The target is Dynein light chain, and the starting binder is an antibody Fv, with residues numbered sequentially along each chain.

Target: MGSSTDRTVTVKSVDMSQEMQSDALEITNRAVEQFTMEKDIAAQIKREFDKKFQPTWHCIVGKSFGSYVTHETRHFIYFYIGNLAVLLFKSG

Starting design: VH: QVQLQQSGPDVVRPGVSVKISCKGSGYTFNKLNIHWVKQSHAKSLEWIGVILVAKDETKYNQKFKGKAAITVDKSSSTAYLELARLTSEDSAIYYCASSYGYSGMEYWGQGTSVTVSS VL: DIVLTQSPATLSVTPGDSVSLSCRASQTVELMLHWYQQKSHESPRLLIKYAAVLASGIPSRFSGSGSGTDFTLSINSVETEDFGMYFCQQNFSSPLTFGAGTKLELK

Co-folded model of the target and the binder:
Amino acid sequence: MGSSTDRTVTVKSVDMSQEMQSDALEITNRAVEQFTMEKDIAAQIKREFDKKFQPTWHCIVGKSFGSYVTHETRHFIYFYIGNLAVLLFKSG
Amino acid sequence: QVQLQQSGPDVVRPGVSVKISCKGSGYTFNKLNIHWVKQSHAKSLEWIGVILVAKDETKYNQKFKGKAAITVDKSSSTAYLELARLTSEDSAIYYCASSYGYSGMEYWGQGTSVTVSS
Amino acid sequence: DIVLTQSPATLSVTPGDSVSLSCRASQTVELMLHWYQQKSHESPRLLIKYAAVLASGIPSRFSGSGSGTDFTLSINSVETEDFGMYFCQQNFSSPLTFGAGTKLELK
């Protein structure tokens, strides 16, 4: 019983409009279904966000990582989908 | 695009069982989650359970454990819902519906009416 | 179980009106809240995903908002084909649950 997947999504920290958060979930769910490598998932999420919300976005995907970043106001989300952590923010 | 075709309506007597089929067509049936949903006359929708086709793994609403059995035949791309020991409370329309990952239920079958008459 | 409470139960409108339908969850579902339309004698049809993402093929007059426990479906300028039932549904945690629905009908 090493899983913490009792909930489908957990938002850990957010500074982002509700519409953008909803897009993050949709885009991430599609990326996870299309790709198996965490780097490819992250790349896809970043590309979709750059396209929809203009550059420059950064995305990190993994099961466990620490992070400390600076982001543009209203352009940051850190969440789990299942047991996969996703950090997505705009800086630059 | 996914299409889900369900078996036709059943009128049955109390105490018997019924098995409803949901045949998928289109690309990627094995990647889908197939849900079963009950709609009683003029009432809200009740989730019965889901089968994760790739894993052949089922999850049930506790309310329907012992009543419902969900299975899949991957070779024919068909999911099944079996309802046991039917009573008048089981009279409803039963839908199959598909999702992928954590999505909403993207595609729905046409529904199968089950009527339990005395 | 997470209870979804929809209000109003019935909404009577004239085509061209703009309306909002409410869905309130008994505990947080984050953004894992989806909306469906069901017309008379039809299967449900997915309208809105993750509270705010328009499903494929859905007209832009539909929109959704909210997070956590309070959610809204909005229809800007109702058309005659929009009459029917509207359900919210959560897949945040098992069991998945639906609201009892709002009926949108011609005044």

The complexes described here are computer models of target and binder, and the binding outcomes are predictions generated from them; nothing was measured.

The first round tested L:L31E in CDR-L1. It ranked far lower than the starting design, which remained the template. L:L31 had rested against the target's Q18, Q21 and L25, a mostly nonpolar contact on a helix. With glutamate there, the model no longer settled on a dependable arrangement, so the new contacts cannot be read. The likely reason is that a charged side chain is a poor substitute for a greasy one beside L25.

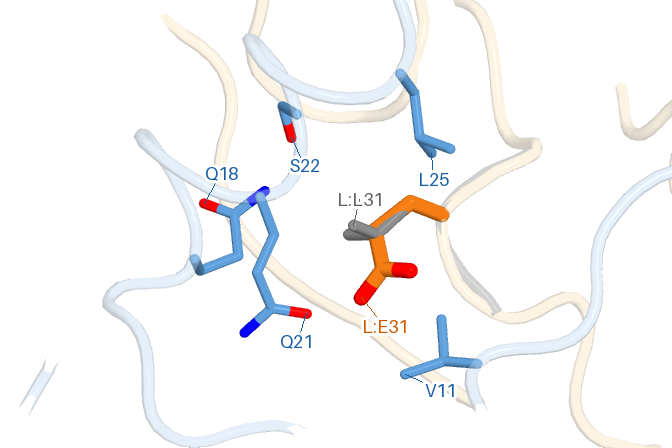
Close-up of L:L31E laid onto the earlier pose, with the old side chain in gray, the new one in orange and the target's residues, including Q18, Q21 and L25, in blue. Dashes in these pictures mark polar contacts in a single prediction; the text follows the consensus of the predictions, so the two can differ.

The next replacement was L:F92Y in CDR-L3, and it ranked higher, so Y92 was carried forward. The phenylalanine had lain against the target's R7, while the backbone of residue 92 bonded to T8. Tyrosine kept all of this and added a side-chain hydrogen bond to R7. Since the two residues differ only by a hydroxyl, that extra polar contact probably accounts for the gain.

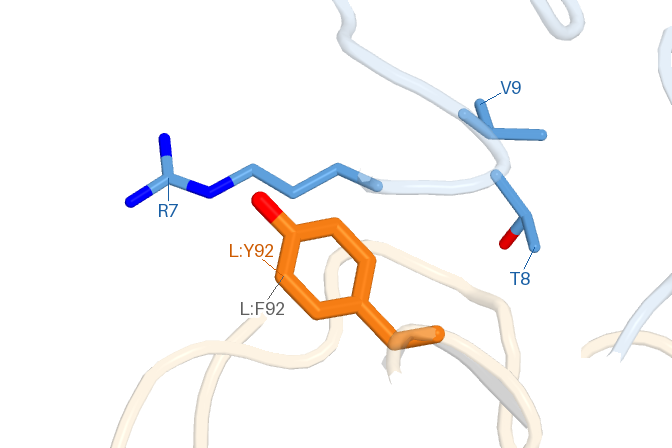
Close-up of L:F92Y, with the target's R7, T8 and V9.

Two CDR-L3 replacements then came together, L:Y92T/S94T. The pair ranked far lower, and the template was kept. L:Y92 had held R7 and T8, and L:S94 had touched the target's S3. In the new model T92 only grazed T8, T94 had no lasting contact, and the whole pose moved. H:Y102 picked up V9 and L25 but let go of T8 and G82, and L:E30 left V11. The loss of the large side chain at 92 may have mattered most, though the pair was never separated.

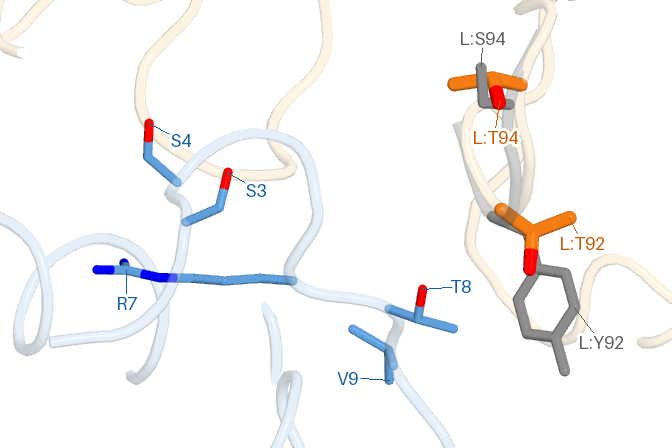
Close-up of L:Y92T/S94T, with the target's S3, S4, R7, T8 and V9.

H:Y102I, in CDR-H3, ranked level with the template, which stayed as it was. H:Y102 had covered the target's M1, T8, I81 and G82, and its backbone bonded to N29. Isoleucine kept the backbone bond and the contact with I81, and also reached R7 and N29. The pose shifted as well: H:K55 formed a salt bridge with the target's D6, while L:Y92 lost its hold on R7. Gains and losses may simply have offset each other, with a nonpolar side chain still able to sit against I81.

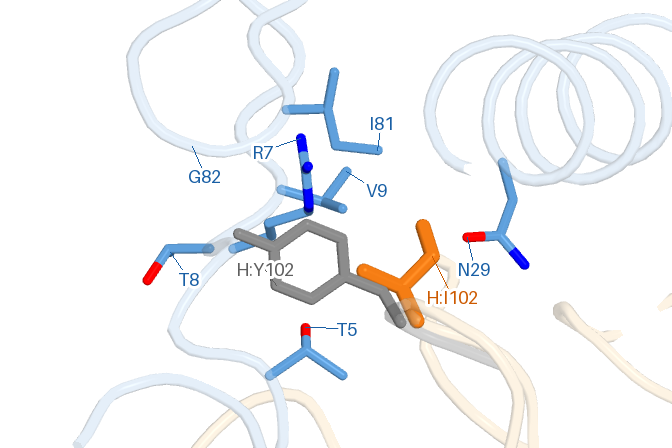
Close-up of H:Y102I, with target residues including R7, T8, N29 and I81.

Another CDR-H3 round changed two residues, H:Y100N/S103T. It ranked far lower, leaving the template unchanged. H:Y100 had bonded to the target's N29 through its backbone and laid its ring over R30 and E33; H:S103 had made only a glancing contact with N29. The model of the double variant was too uncertain to interpret. Replacing a large aromatic residue with a short polar one is the more drastic of the two changes, but this round cannot assign the blame.

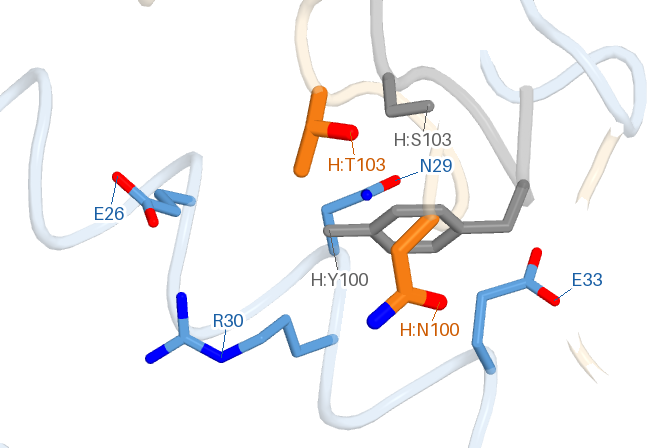
Close-up of H:Y100N/S103T, with the target's E26, N29, R30 and E33.

In CDR-L2, L:A52F/V53R ranked far lower, and neither replacement was kept. L:A52 had merely brushed Q18 and S22, while L:V53 had sat on S22 and E26. On paper the variant made more contacts: F52 covered Q18, E19 and S22, and R53 formed a salt bridge with the target's D23, though it also came near K52, a like charge. Against that, L:L31 lost Q18 and the backbone of L:Y50 lost S22. These contacts do not readily explain so large a drop.

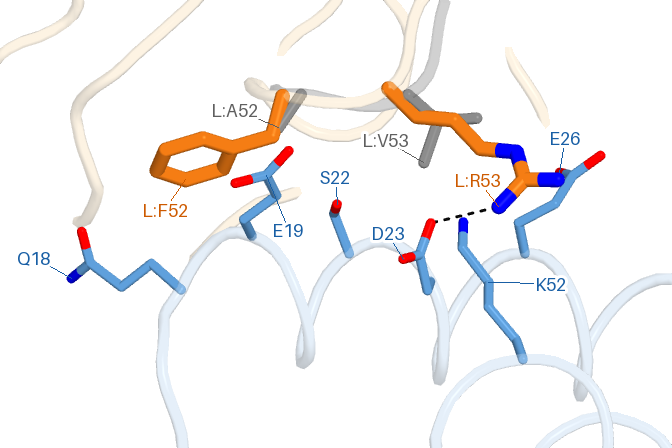
Close-up of L:A52F/V53R, with target residues including Q18, S22, D23, E26 and K52.

H:Y100S/L31V on the light chain, that is H:Y100S with L:L31V, was tried next and ranked far lower; the template stood. The tyrosine's contacts with N29, R30 and E33 were at stake, as were the leucine's with Q18, Q21 and L25. Again no trustworthy pose emerged. Both new side chains are smaller than the old ones, so lost contact area is a fair guess, but the two effects cannot be separated.

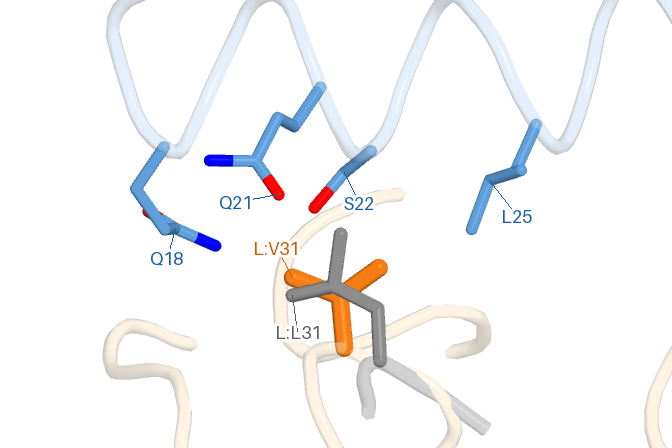
Close-up of L:L31V, with the target's Q18, Q21, S22 and L25.

The pair L:E30V/L96Y, from CDR-L1 and CDR-L3, made no real difference in rank, and the template was retained. L:E30 had rested on the target's V11, whereas V30 only skimmed V9 and V11. L:L96 had grazed G2, and Y96 grazed T8 instead. Neither position held much before or after, which fits the flat result.

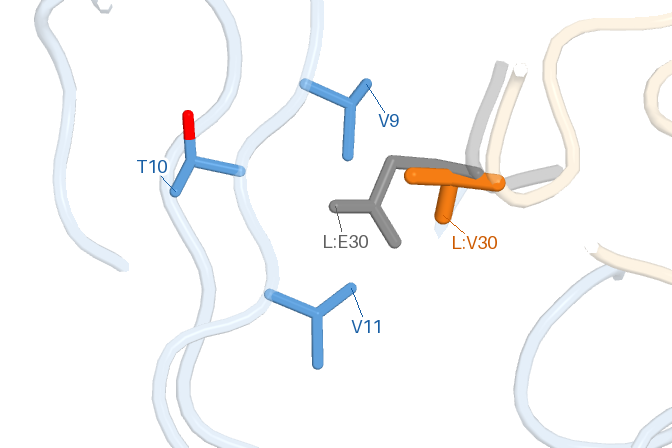
Close-up of L:E30V, with the target's V9, T10 and V11.

L:Y50F/S93I joined a CDR-L2 residue to one in CDR-L3. It ranked higher, and both replacements entered the template. L:Y50 had lain over S22, L25 and E26, with a backbone bond to S22 and a hydrogen bond to N29. Phenylalanine gave up the bond to N29 but kept the backbone bond and rested against all four residues. L:S93 had touched nothing steadily, while I93 lay against the target's R7. Added nonpolar contact is a plausible cause, but the round does not show which replacement supplied the benefit.

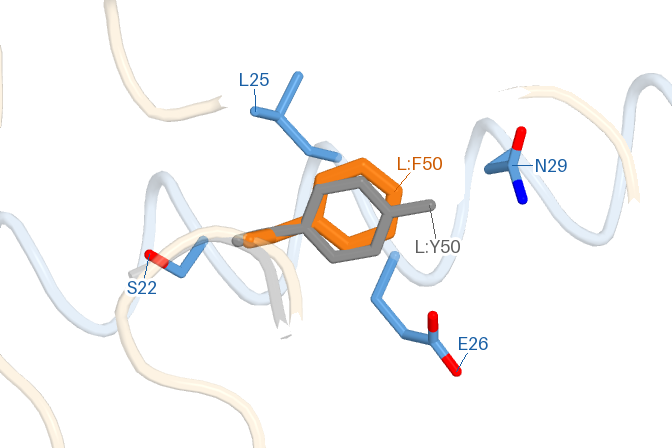
Close-up of L:Y50F, with the target's S22, L25, E26 and N29.

H:Y100F, tested alone, ranked about the same, so the tyrosine stayed. In both models the steady contact was the backbone bond to the target's N29, and the aromatic ring was preserved. The hydroxyl at this position therefore seems to contribute little.

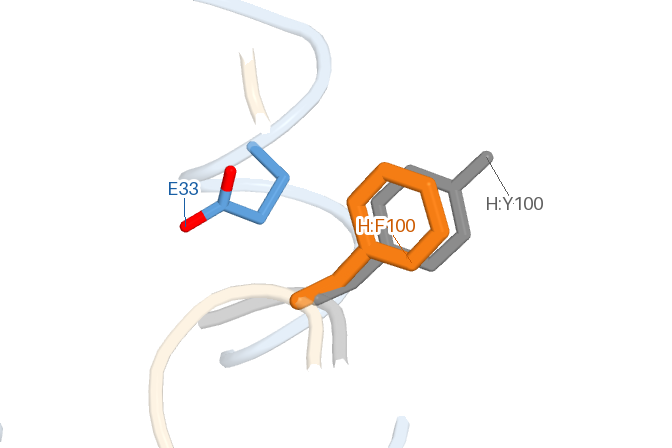
Close-up of H:Y100F, with the target's E33.

Three replacements followed together, H:Y102I/L:Y92N/L:L96D. The combination ranked higher and became the new template. I102 kept its backbone bond to N29 and its contact with I81, dropped T8, and gained T5, R7 and N29. At light-chain position 92, the tyrosine's contacts with R7 and T8 gave way to an asparagine whose side chain bonded to the backbone of V9. L:L96 had touched nothing steadily, whereas D96 formed a hydrogen bond to S4. H:W47 and H:K59 also moved onto S4, while L:I93 left R7 and H:E57 came near D6, a like charge. New polar contacts along the target's first residues may explain the gain. H:Y102I had been neutral alone on an earlier template, so the benefit probably depended on the other replacements or on the combination.

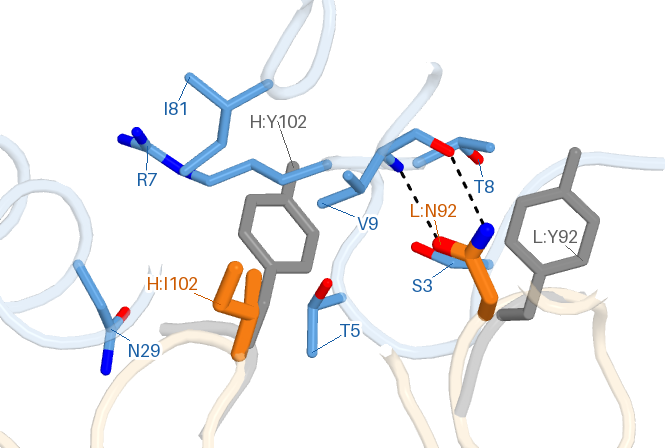
Close-up of H:Y102I and L:Y92N, with target residues including T5, R7, V9, N29 and I81.

H:Y100Q came next and ranked on a par with the template, which did not change. Glutamine lost the tyrosine's contact with R30 and E33 but retained the backbone bond to N29, and L:L31 regained Q18. An aromatic ring thus appears not to be essential here, provided the backbone bond survives.

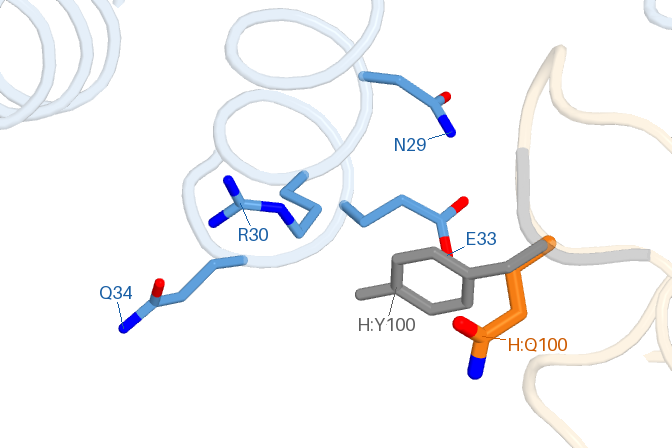
Close-up of H:Y100Q, with the target's N29, R30, E33 and Q34.

H:Y100N/L:N91D/L:D96S altered CDR-H3 and CDR-L3 at once. It ranked far lower, and the template was kept. N100 had no steady contact, so even the backbone bond to N29 was gone. L:D91 gained a hydrogen bond to the target's S4, but S96 lost the one that D96 had made to the same residue. Small new contacts from H:V50, H:K59 and L:L31 did not compensate. Losing the anchor at H:100 is a likely contributor, though not an isolated one.

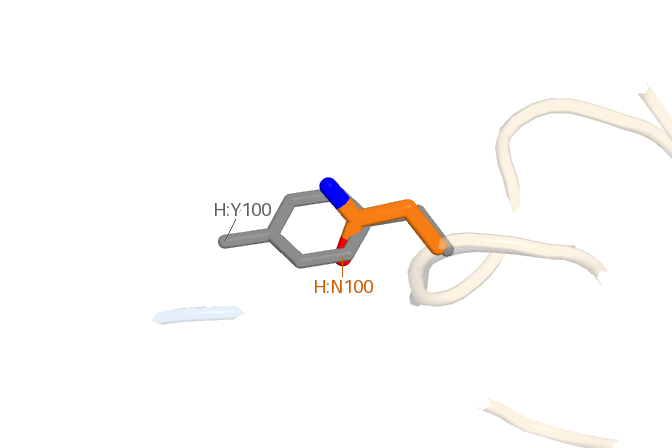
Close-up of H:Y100N, with the old binder laid onto the new pose and no target residue close enough to be drawn.

The round with H:K59R/L:A52T/L:N92Y ranked lower, and none of the three was adopted. H:K59, in CDR-H2, had touched S4 and formed a salt bridge with the target's D6; R59 instead bonded to the backbones of S3 and T5. L:T52 gained a hydrogen bond to S22 and lay against E19. L:Y92, however, merely grazed S3 and V9, losing asparagine's bond to the V9 backbone, and L:E30 came away from V9, T10 and V11. The lost polar contacts are a reasonable explanation, but the replacements were not tested apart.

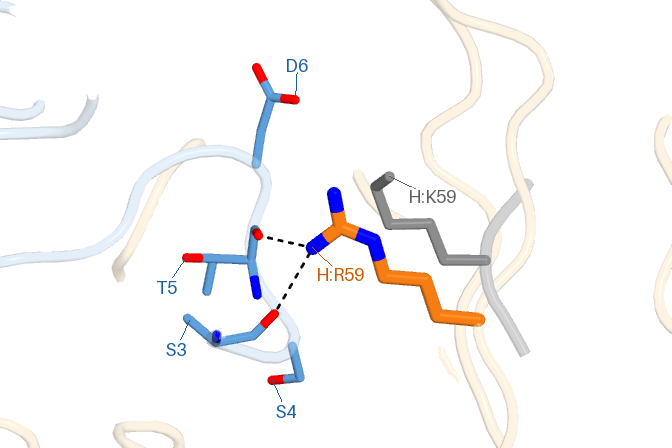
Close-up of H:K59R, with the target's S3, S4, T5 and D6.

H:Y100L/L:F50Y/L:S94L brought no meaningful change in rank, and the template stood. L100 kept the backbone bond to N29 and the contact with E33, losing only R30. Y50 exchanged some contact with N29 for a hydrogen bond to it. L94 kept the backbone pairing with G2 and spread over G2, S3 and S4. With the main contacts preserved, a level result is unsurprising.

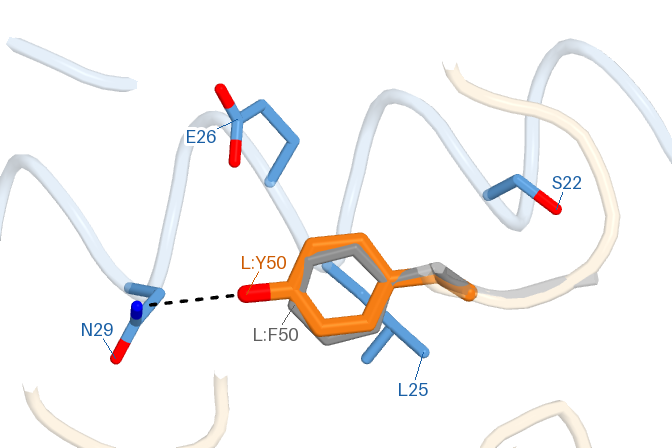
Close-up of L:F50Y, with the target's S22, L25, E26 and N29.

L:E30F/I93S also ranked about equal to the template, so neither replacement was taken up. F30 still lay along V9, T10 and V11 but lost the glutamate's side-chain bond to the V11 backbone. Position 93 only skimmed the target's first residues in either form. The aromatic contact may have made up for the missing bond.

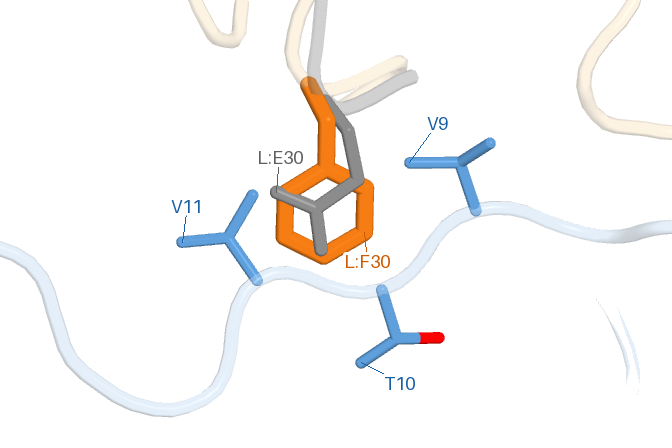
Close-up of L:E30F, with the target's V9, T10 and V11.

That was the end of the run. The best design was the one carrying H:Y102I, L:Y50F, L:Y92N, L:S93I and L:D96, where the starting design had F92 and L96. It ranked far higher than the start, and its modelled interface was predicted with confidence.

Final design: VH: QVQLQQSGPDVVRPGVSVKISCKGSGYTFNKLNIHWVKQSHAKSLEWIGVILVAKDETKYNQKFKGKAAITVDKSSSTAYLELARLTSEDSAIYYCASSYGISGMEYWGQGTSVTVSS VL: DIVLTQSPATLSVTPGDSVSLSCRASQTVELMLHWYQQKSHESPRLLIKFAAVLASGIPSRFSGSGSGTDFTLSINSVETEDFGMYFCQQNNISPDTFGAGTKLELK

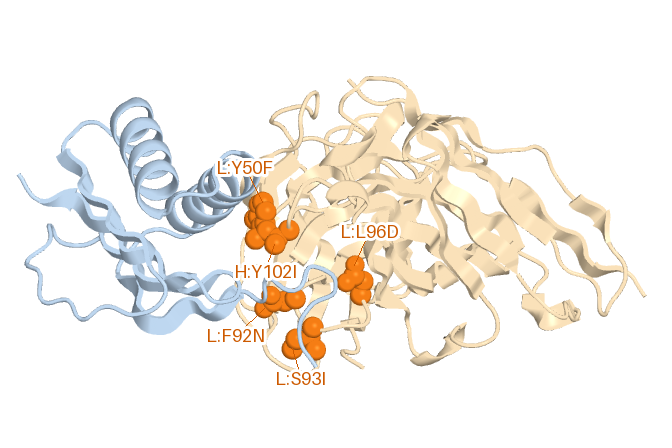
The whole final complex, with the target in pale blue, the binder in pale orange and the side chains that differ from the start as orange spheres.

Taken together, the predictions favor a binder that grips two areas of this target: the helical stretch from Q18 to E33, and the first residues leading into the strand at V9 to V11.

On the helices, L:31 calls for a nonpolar side chain of leucine's size. Glutamate alone was predicted to be very costly, and valine fared badly in a pair. L:50 suits an aromatic residue, with phenylalanine and tyrosine both workable. H:100 should keep its backbone bond to N29. Tyrosine, phenylalanine and glutamine ranked alike, as did leucine within a group, whereas every set containing asparagine or serine fell far behind. Bulk or charge at L:52 and L:53 also looks risky, although those two were changed together.

Along the first residues, polar partners appear useful: L:N92 for the V9 backbone, L:D96 for S4, and H:K59 for the acidic D6. The best choice at L:92 depends on its surroundings, since tyrosine helped early but appeared in a lower-ranked set later. H:102 accepts isoleucine beside I81, and L:30 tolerated valine and phenylalanine in pairs. H:E57 still sits near D6 with the same charge, a blemish that no round addressed.